The target is a Bacteroides protein containing a bacterial bifunctional deaminase-reductase C-terminal domain, and the binder is a 69-residue minibinder. All structures and binding effects described here are computed, and none is measured.

Target sequence: MKIQIAAILSADGYLWEKAGGAPSAFHSGKYGTERLEEYTLPLSPYSSLIELLDERRQGRDVSYLAEATPETMELIRGLLLYRLADEIILYVLPHKQEKGICFAEPTALFGWELAEERPLKDGIRRKTYRRKG

Starting design: MNEDDYTPEELELYNADSIYLRARYFVLKQKSENGTKEELEEAQSIFSDIRDTLYPMLDSYIERREAAQ

Modelled complex:
């Protein structure tokens, strides 16, 4: 079982918002997000941490993706707190937003390290973080 | 999940989880319906109280499972 978190961030570290809470452009398939969606099942804001803990203990062969949106941030907090997240993938846009939900640098969290950083087109950077051990 | 296989403690945990998820839905509904500042703050306060009940129960659940390995 694998759980990935993916987020689209402004250059100054805020969750990228489109038109005051419009659906994220994440589903537009920009910059590799399509590959994540192709091989994963989406987690919703209403996904149960308890059910995910049970599935992990049972060793189910399934991959989940939690897209970071204002609606999923409480789920994501729980995924991080209960060590359910295996990878964090950040798509950092070259634009400042100067407001909104701050998404903390994952290396500030215990046990996370930057595994890969790649420039993409249009000044976007993709950062992949993995849990140590 | 089959209820016949749950202990009373597990049933209590899943019931608390159900209440938590309903509280999360209510917060999101208030935001999507452009609730007033006061309505959003009340919904968030209720949600926080429910979360503070659930998470200690979840911690105990995890500890019990780790001790049983």
């Amino acid at each position: 079982m694998k759980i990935q978190i993916a987020a689209i961030l402004s250059a100054d570290g805020y969750l990228w918002e489109k038109a005051g809470g419009a659906p994220s452009a994440f589903h537009s398939g920009k910059y590799g997000t399509e590959r994540l969606e192709e091989y994963t099942l989406p987690l919703s804001p209403y996904s149960s941490l308890i059910e995910l803990l049970d599935e992990r203990r049972q060793g189910r062969d399934v991959s989940y993706l939690a897209e970071a949106t204002p609606e999923t941030m409480e789920l994501i907090r729980g995924l991080l707190l209960y060590r359910l997240a295996d990878e964090i993938i950040l798509y950092v846009l070259p634009h400042k937003q100067e407001k909104g939900i701050c998404f903390a640098e994952p290396t500030a969290l215990f046990g996370w390290e930057l595994a890969e950083e790649r420039p993409l087109k249009d000044g976007i950077r993709r950062k992949t973080y993995r849990r140590k051990g | 999940m089959n209820e016949d296989d749950y202990t009373p403690e597990e049933l209590e945990l899943y019931n608390a989880d159900s209440i938590y998820l309903r509280a999360r839905y209510f917060v999101l509904k208030q935001k999507s319906e452009n609730g007033t500042k006061e309505e959003l703050e009340e919904a968030q306060s209720i949600f926080s109280d429910i979360r503070d009940t659930l998470y200690p129960m979840l911690d105990s659940y995890i500890e019990r499972r780790e001790a049983a390995q």

The starting design sits on the target with two helices. On the first, L13, Y14 and D17 gather around target I50, while L21, Y25 and L28 lie against target Y46. On the second, Y55, L58 and I62 cover a greasy patch formed by target L49, L53, L81 and Y82, and R51 and R65 form salt bridges with target E74 and D54, respectively.

Each design is compared with the reference, the best design so far.

## Design 1: positions 17 and 28

What happens with D to E at position 17 and L to N at position 28, both on the first helix?

Prediction: The design is predicted to bind better. E17 keeps the aspartate's hydrogen bond to target S48 and, being longer, also bonds to the backbone of target L49 and I50. N28 gives up leucine's packing on target P45 and Y46 but hydrogen-bonds to Y46. Either edit could be responsible, and both enter the reference.

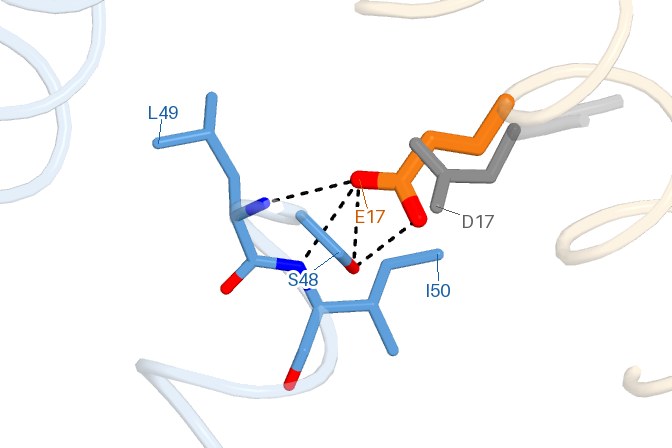
D to E at position 17 beside target S48, L49 and I50, with the old side chain gray, the new one orange and target residues blue. In every panel, a dashed line is a polar contact in that particular model; some don't hold up in repeat predictions, and the text doesn't count them.

## Design 2: position 17

How does the binder fare with E to R at position 17?

Prediction: It is far less likely to bind, by the model, and has no reliable placement. Glutamate can accept hydrogen bonds from backbone NH groups, like those of target L49 and I50. Arginine is a bulky, positive donor, probably unsuited to that role. E17 stays.

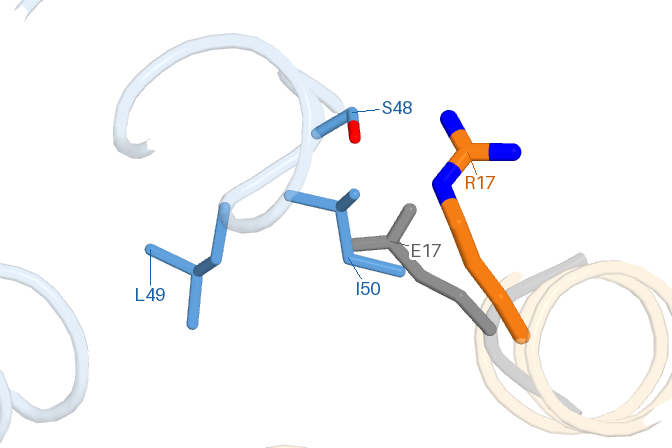
E to R at position 17, laid onto the reference pose, with target S48, L49 and I50.

## Design 3: position 47

What follows from F to L at position 47, on the second helix?

Prediction: The edit is predicted to improve binding and is carried forward. Both side chains rest against target E74. Binder Y20 now also reaches E74, and binder Y55 regains contact with target L49, so the smaller leucine may let its neighbors settle closer.

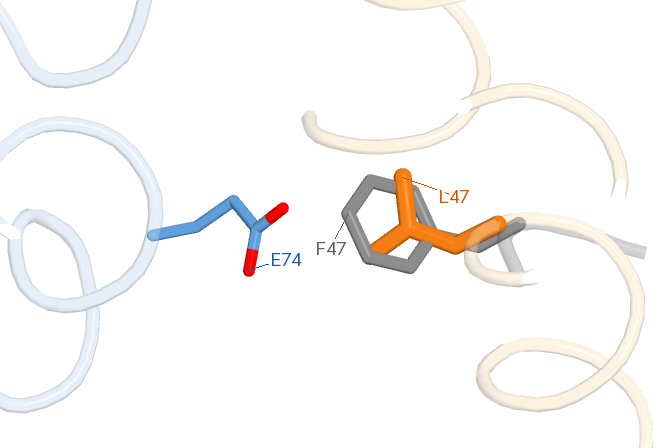
F to L at position 47, with target E74.

## Design 4: positions 14 and 51

What about Y to F at position 14 together with R to Q at position 51?

Prediction: This design is predicted to bind far worse. F14 lies on target I50 as the tyrosine does. Q51 hydrogen-bonds to target E74, but arginine's salt bridge there and its packing on target R77 are gone. The lost charge is the likelier cause, though the edits are not separated. Neither is kept.

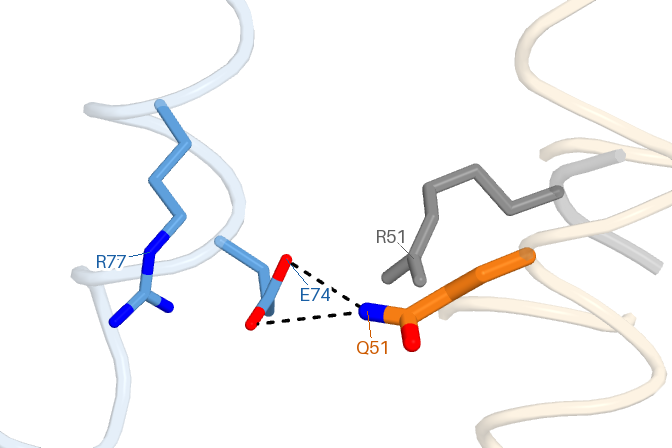
R to Q at position 51, with target E74 and R77.

## Design 5: position 28

What does N to L at position 28, restoring the starting residue, do?

Prediction: Binding is predicted to be worse, so N28 stays. Leucine packs on target Y46 and E71 but cannot make asparagine's hydrogen bonds to Y46 and the E71 backbone. This suggests the polar side chain contributes in its own right.

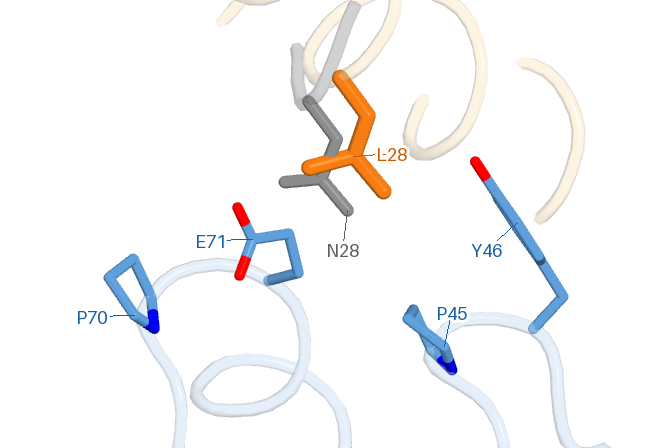
N to L at position 28, with target P45, Y46, P70 and E71.

## Design 6: position 61

How does Y to V at position 61, late in the second helix, turn out?

Prediction: The design is about as likely to bind, by the model. Tyrosine's hydrogen bond to target D54 disappears, and valine makes no lasting contact. That bond seems dispensable, perhaps because binder R65 also engages D54. The reference keeps Y61.

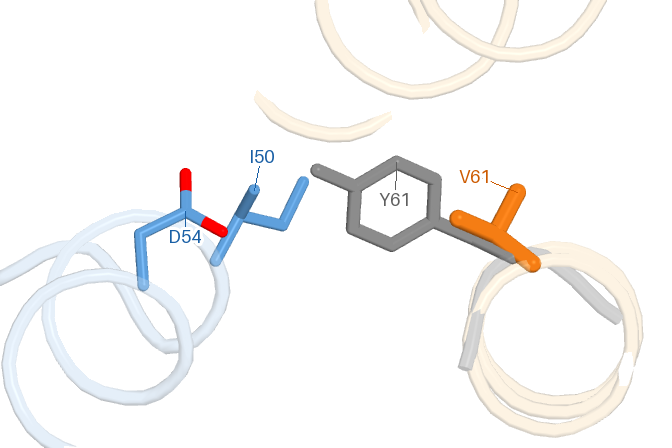
Y to V at position 61, with target I50 and D54.

## Design 7: position 58

What comes of L to V at position 58, over the greasy patch?

Prediction: Predicted binding is essentially unchanged. The shorter valine loses target L53 but still touches target Y82, apparently enough here. L58 remains in the reference.

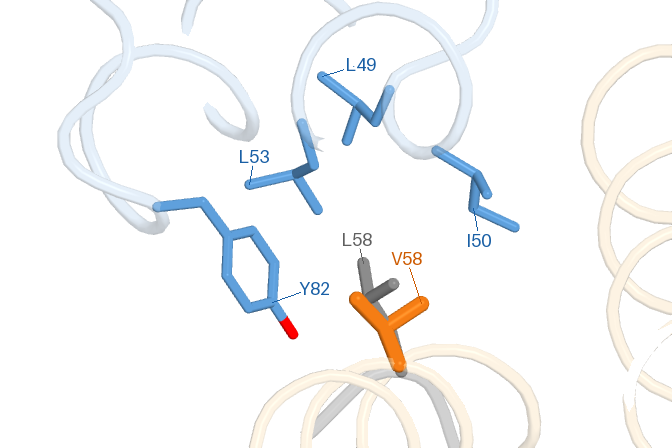
L to V at position 58, with target L49, I50, L53 and Y82.

## Design 8: position 55

What happens with Y to P at position 55, within the second helix?

Prediction: The design is predicted to bind far worse, with no dependable pose. Tyrosine covers target L49, L81 and Y82 and makes a backbone hydrogen bond with Y82. Proline offers much less surface and tends to kink helices, and either could explain the loss. Y55 stays.

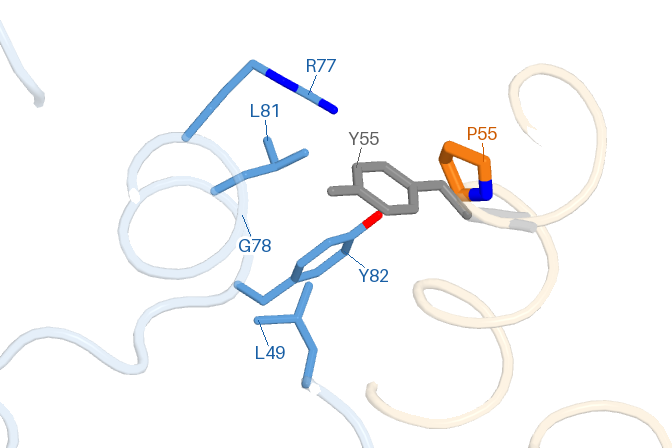
Y to P at position 55, with target L49, L81 and Y82.

## Design 9: position 24

How does the design respond to R to V at position 24, on the first helix?

Prediction: It is more likely to bind, by the model, and becomes the reference. Valine keeps the packing on target Y46 and E74, while losing arginine's contact with target L75 and its hydrogen bond to the target P45 backbone. These contacts do not explain the gain, though a compact side chain may be easier to bury here than a long, charged one.

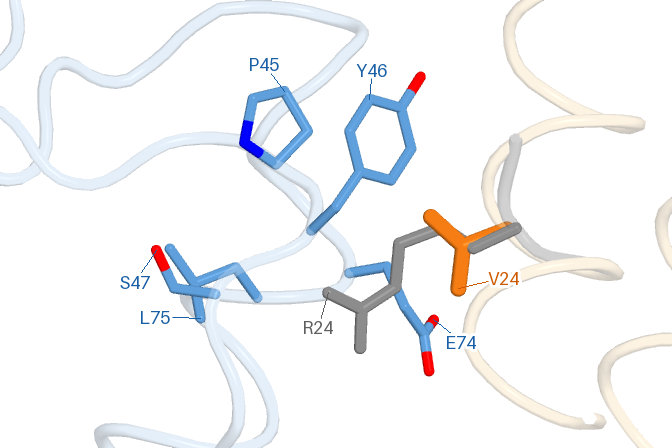
R to V at position 24, with target P45, Y46, E74 and L75.

## Design 10: positions 14 and 16

What do Y to W at position 14 and A to L at position 16 do together?

Prediction: The design is predicted to bind about as well. Tryptophan keeps the contact with target I50 and extends to target E51, while neither residue at position 16 holds on to the target. The added bulk brings no evident benefit, and neither edit is kept.

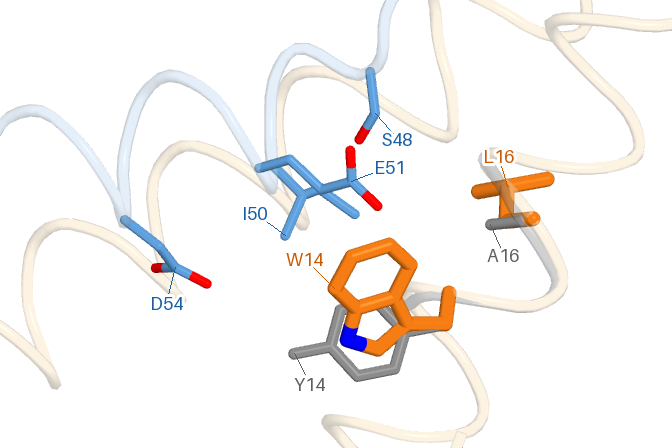
Y to W at position 14 and A to L at position 16, with target S48, I50, E51 and D54.

## Design 11: positions 17 and 62

What if E to R at position 17 is paired with I to A at position 62?

Prediction: Binding is far less likely, by the model, and the binder's placement is uncertain. The edits remove the glutamate that bonds around target S48 and the isoleucine that covers target L53 and Y82. R17 alone is enough for such a drop in design 2, so the effect of A62 is unknown. Both are discarded.

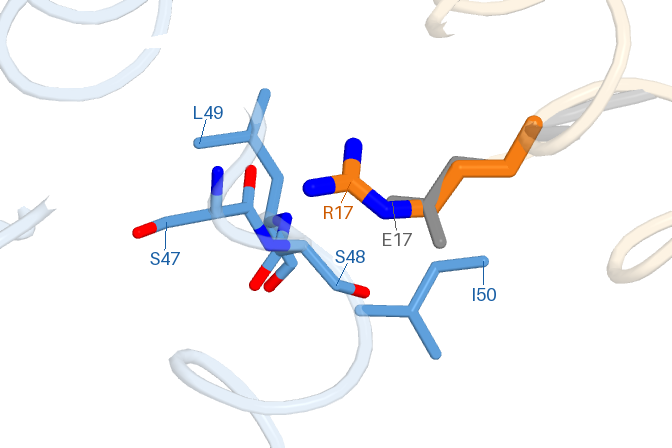
E to R at position 17, laid onto the reference pose, with target S47, S48, L49 and I50.

## Design 12: position 62

And I to L at position 62?

Prediction: Little change in binding is predicted. Leucine, similarly sized and hydrophobic, covers target L53 and Y82 just as isoleucine does, although binder L58 slips off target L49. The reference retains I62.

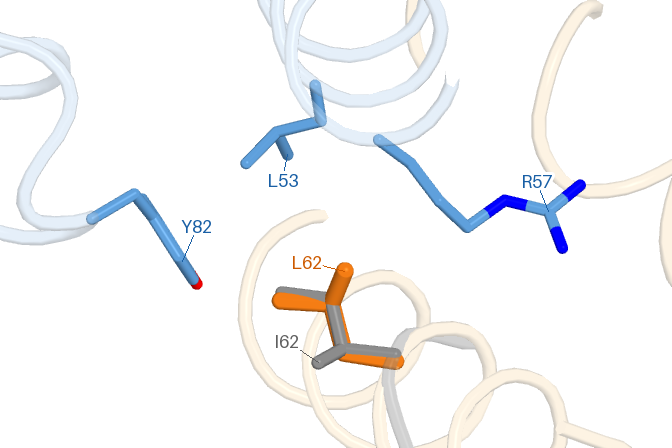
I to L at position 62, with target L53, R57 and Y82.

## Design 13: position 4

What is the effect of D to K at position 4, in the binder's opening loop?

Prediction: The design is predicted to bind much as before. Neither side chain steadily touches the target, which probably explains why reversing the charge matters so little. D4 stays.

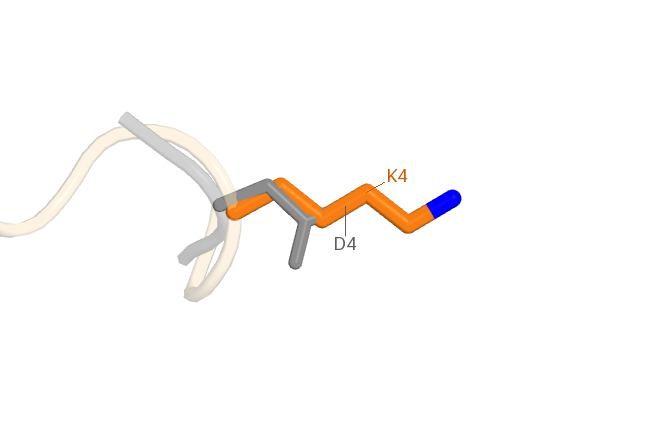
D to K at position 4, with no target residue close enough to draw.

## Design 14: position 32

What about S to A at position 32, late in the first helix?

Prediction: By the model, binding is about equally likely. Alanine generally suits helices, but neither it nor serine has a lasting target contact here. The edit is not adopted.

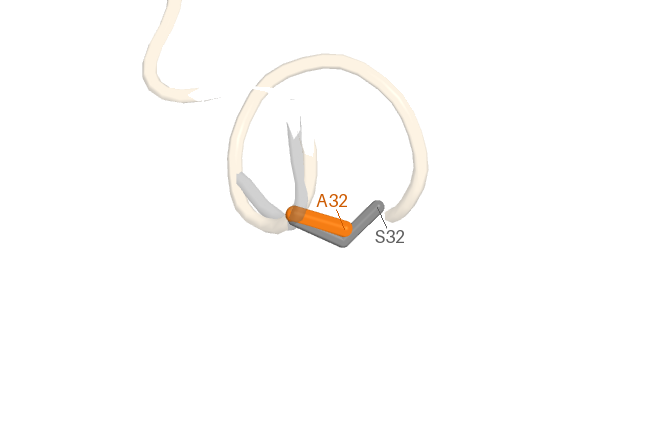
S to A at position 32, with no target residue close enough to draw.

## Design 15: positions 20 and 58

How do Y to M at position 20 and L to V at position 58 fare together?

Prediction: The design is predicted to bind far worse and has no trustworthy pose. In the reference, Y20 packs against and hydrogen-bonds to target E74, and L58 touches target L49, L53 and Y82. V58 is tolerated in design 7, so suspicion falls on methionine, which lacks tyrosine's ring and hydroxyl. M20 is never tested alone, however, and the edits may compound. Neither is kept.

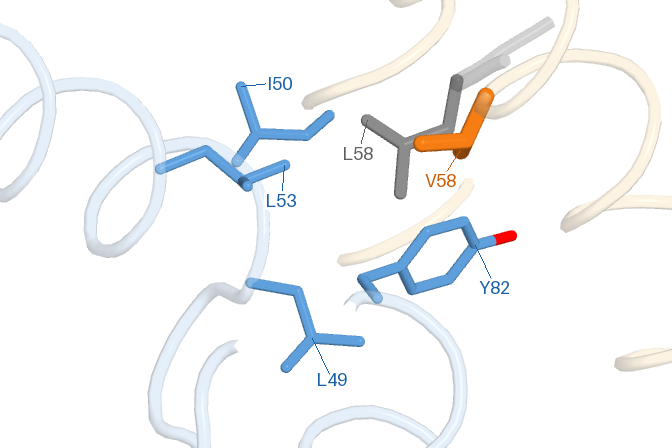
L to V at position 58, with target L49, I50, L53 and Y82.

## Design 16: position 51

What does R to N at position 51 do?

Prediction: This design is far less likely to bind, by the model. The short asparagine only grazes target E74 and R77, and the salt bridge is lost. Binder Y20 also loses its hydrogen bond to E74, and binder Y55 trades target L49 for R77. Together with design 4, this suggests that arginine's reach and charge matter despite the like charge of R77 nearby. R51 stays.

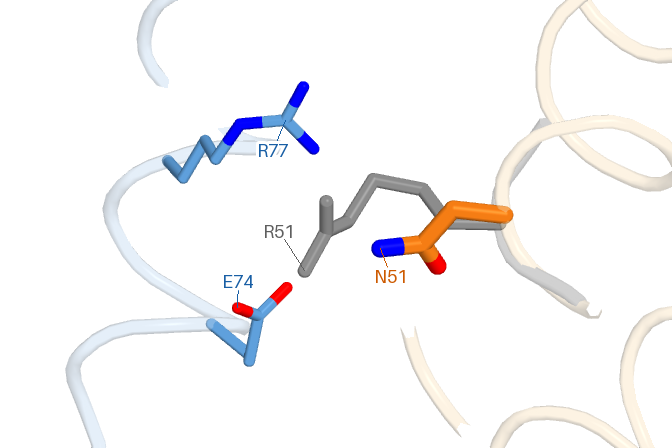
R to N at position 51, with target E74 and R77.

## What the target favors

The best design overall is design 9, which carries E17, V24, N28 and L47. It is predicted to bind far better than the start, with a confidently modelled interface.

Final design: MNEDDYTPEELELYNAESIYLRAVYFVNKQKSENGTKEELEEAQSILSDIRDTLYPMLDSYIERREAAQ

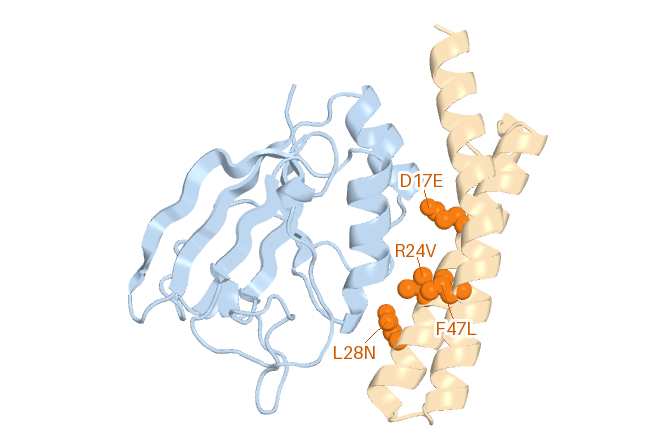
The final complex, with the target pale blue, the binder pale orange and side chains that differ from the start as orange spheres.

On the binder's first helix, the predictions favor glutamate at position 17 for target S48 and the adjoining backbone, compact valine at 24 against target Y46, and hydrogen-bonding asparagine at 28. Around target E74, they favor a long, positive arginine at binder position 51, leucine over phenylalanine at 47, and probably tyrosine at 20.

The target's greasy patch around Y82 is covered by binder Y55 and aliphatic side chains at 58 and 62, where modest swaps are individually tolerated. Binder positions 4, 32 and 61 appear forgiving. The predictions argue against arginine at 17, leucine at 28, proline at 55, shorter neutral side chains at 51, and methionine at 20 combined with valine at 58.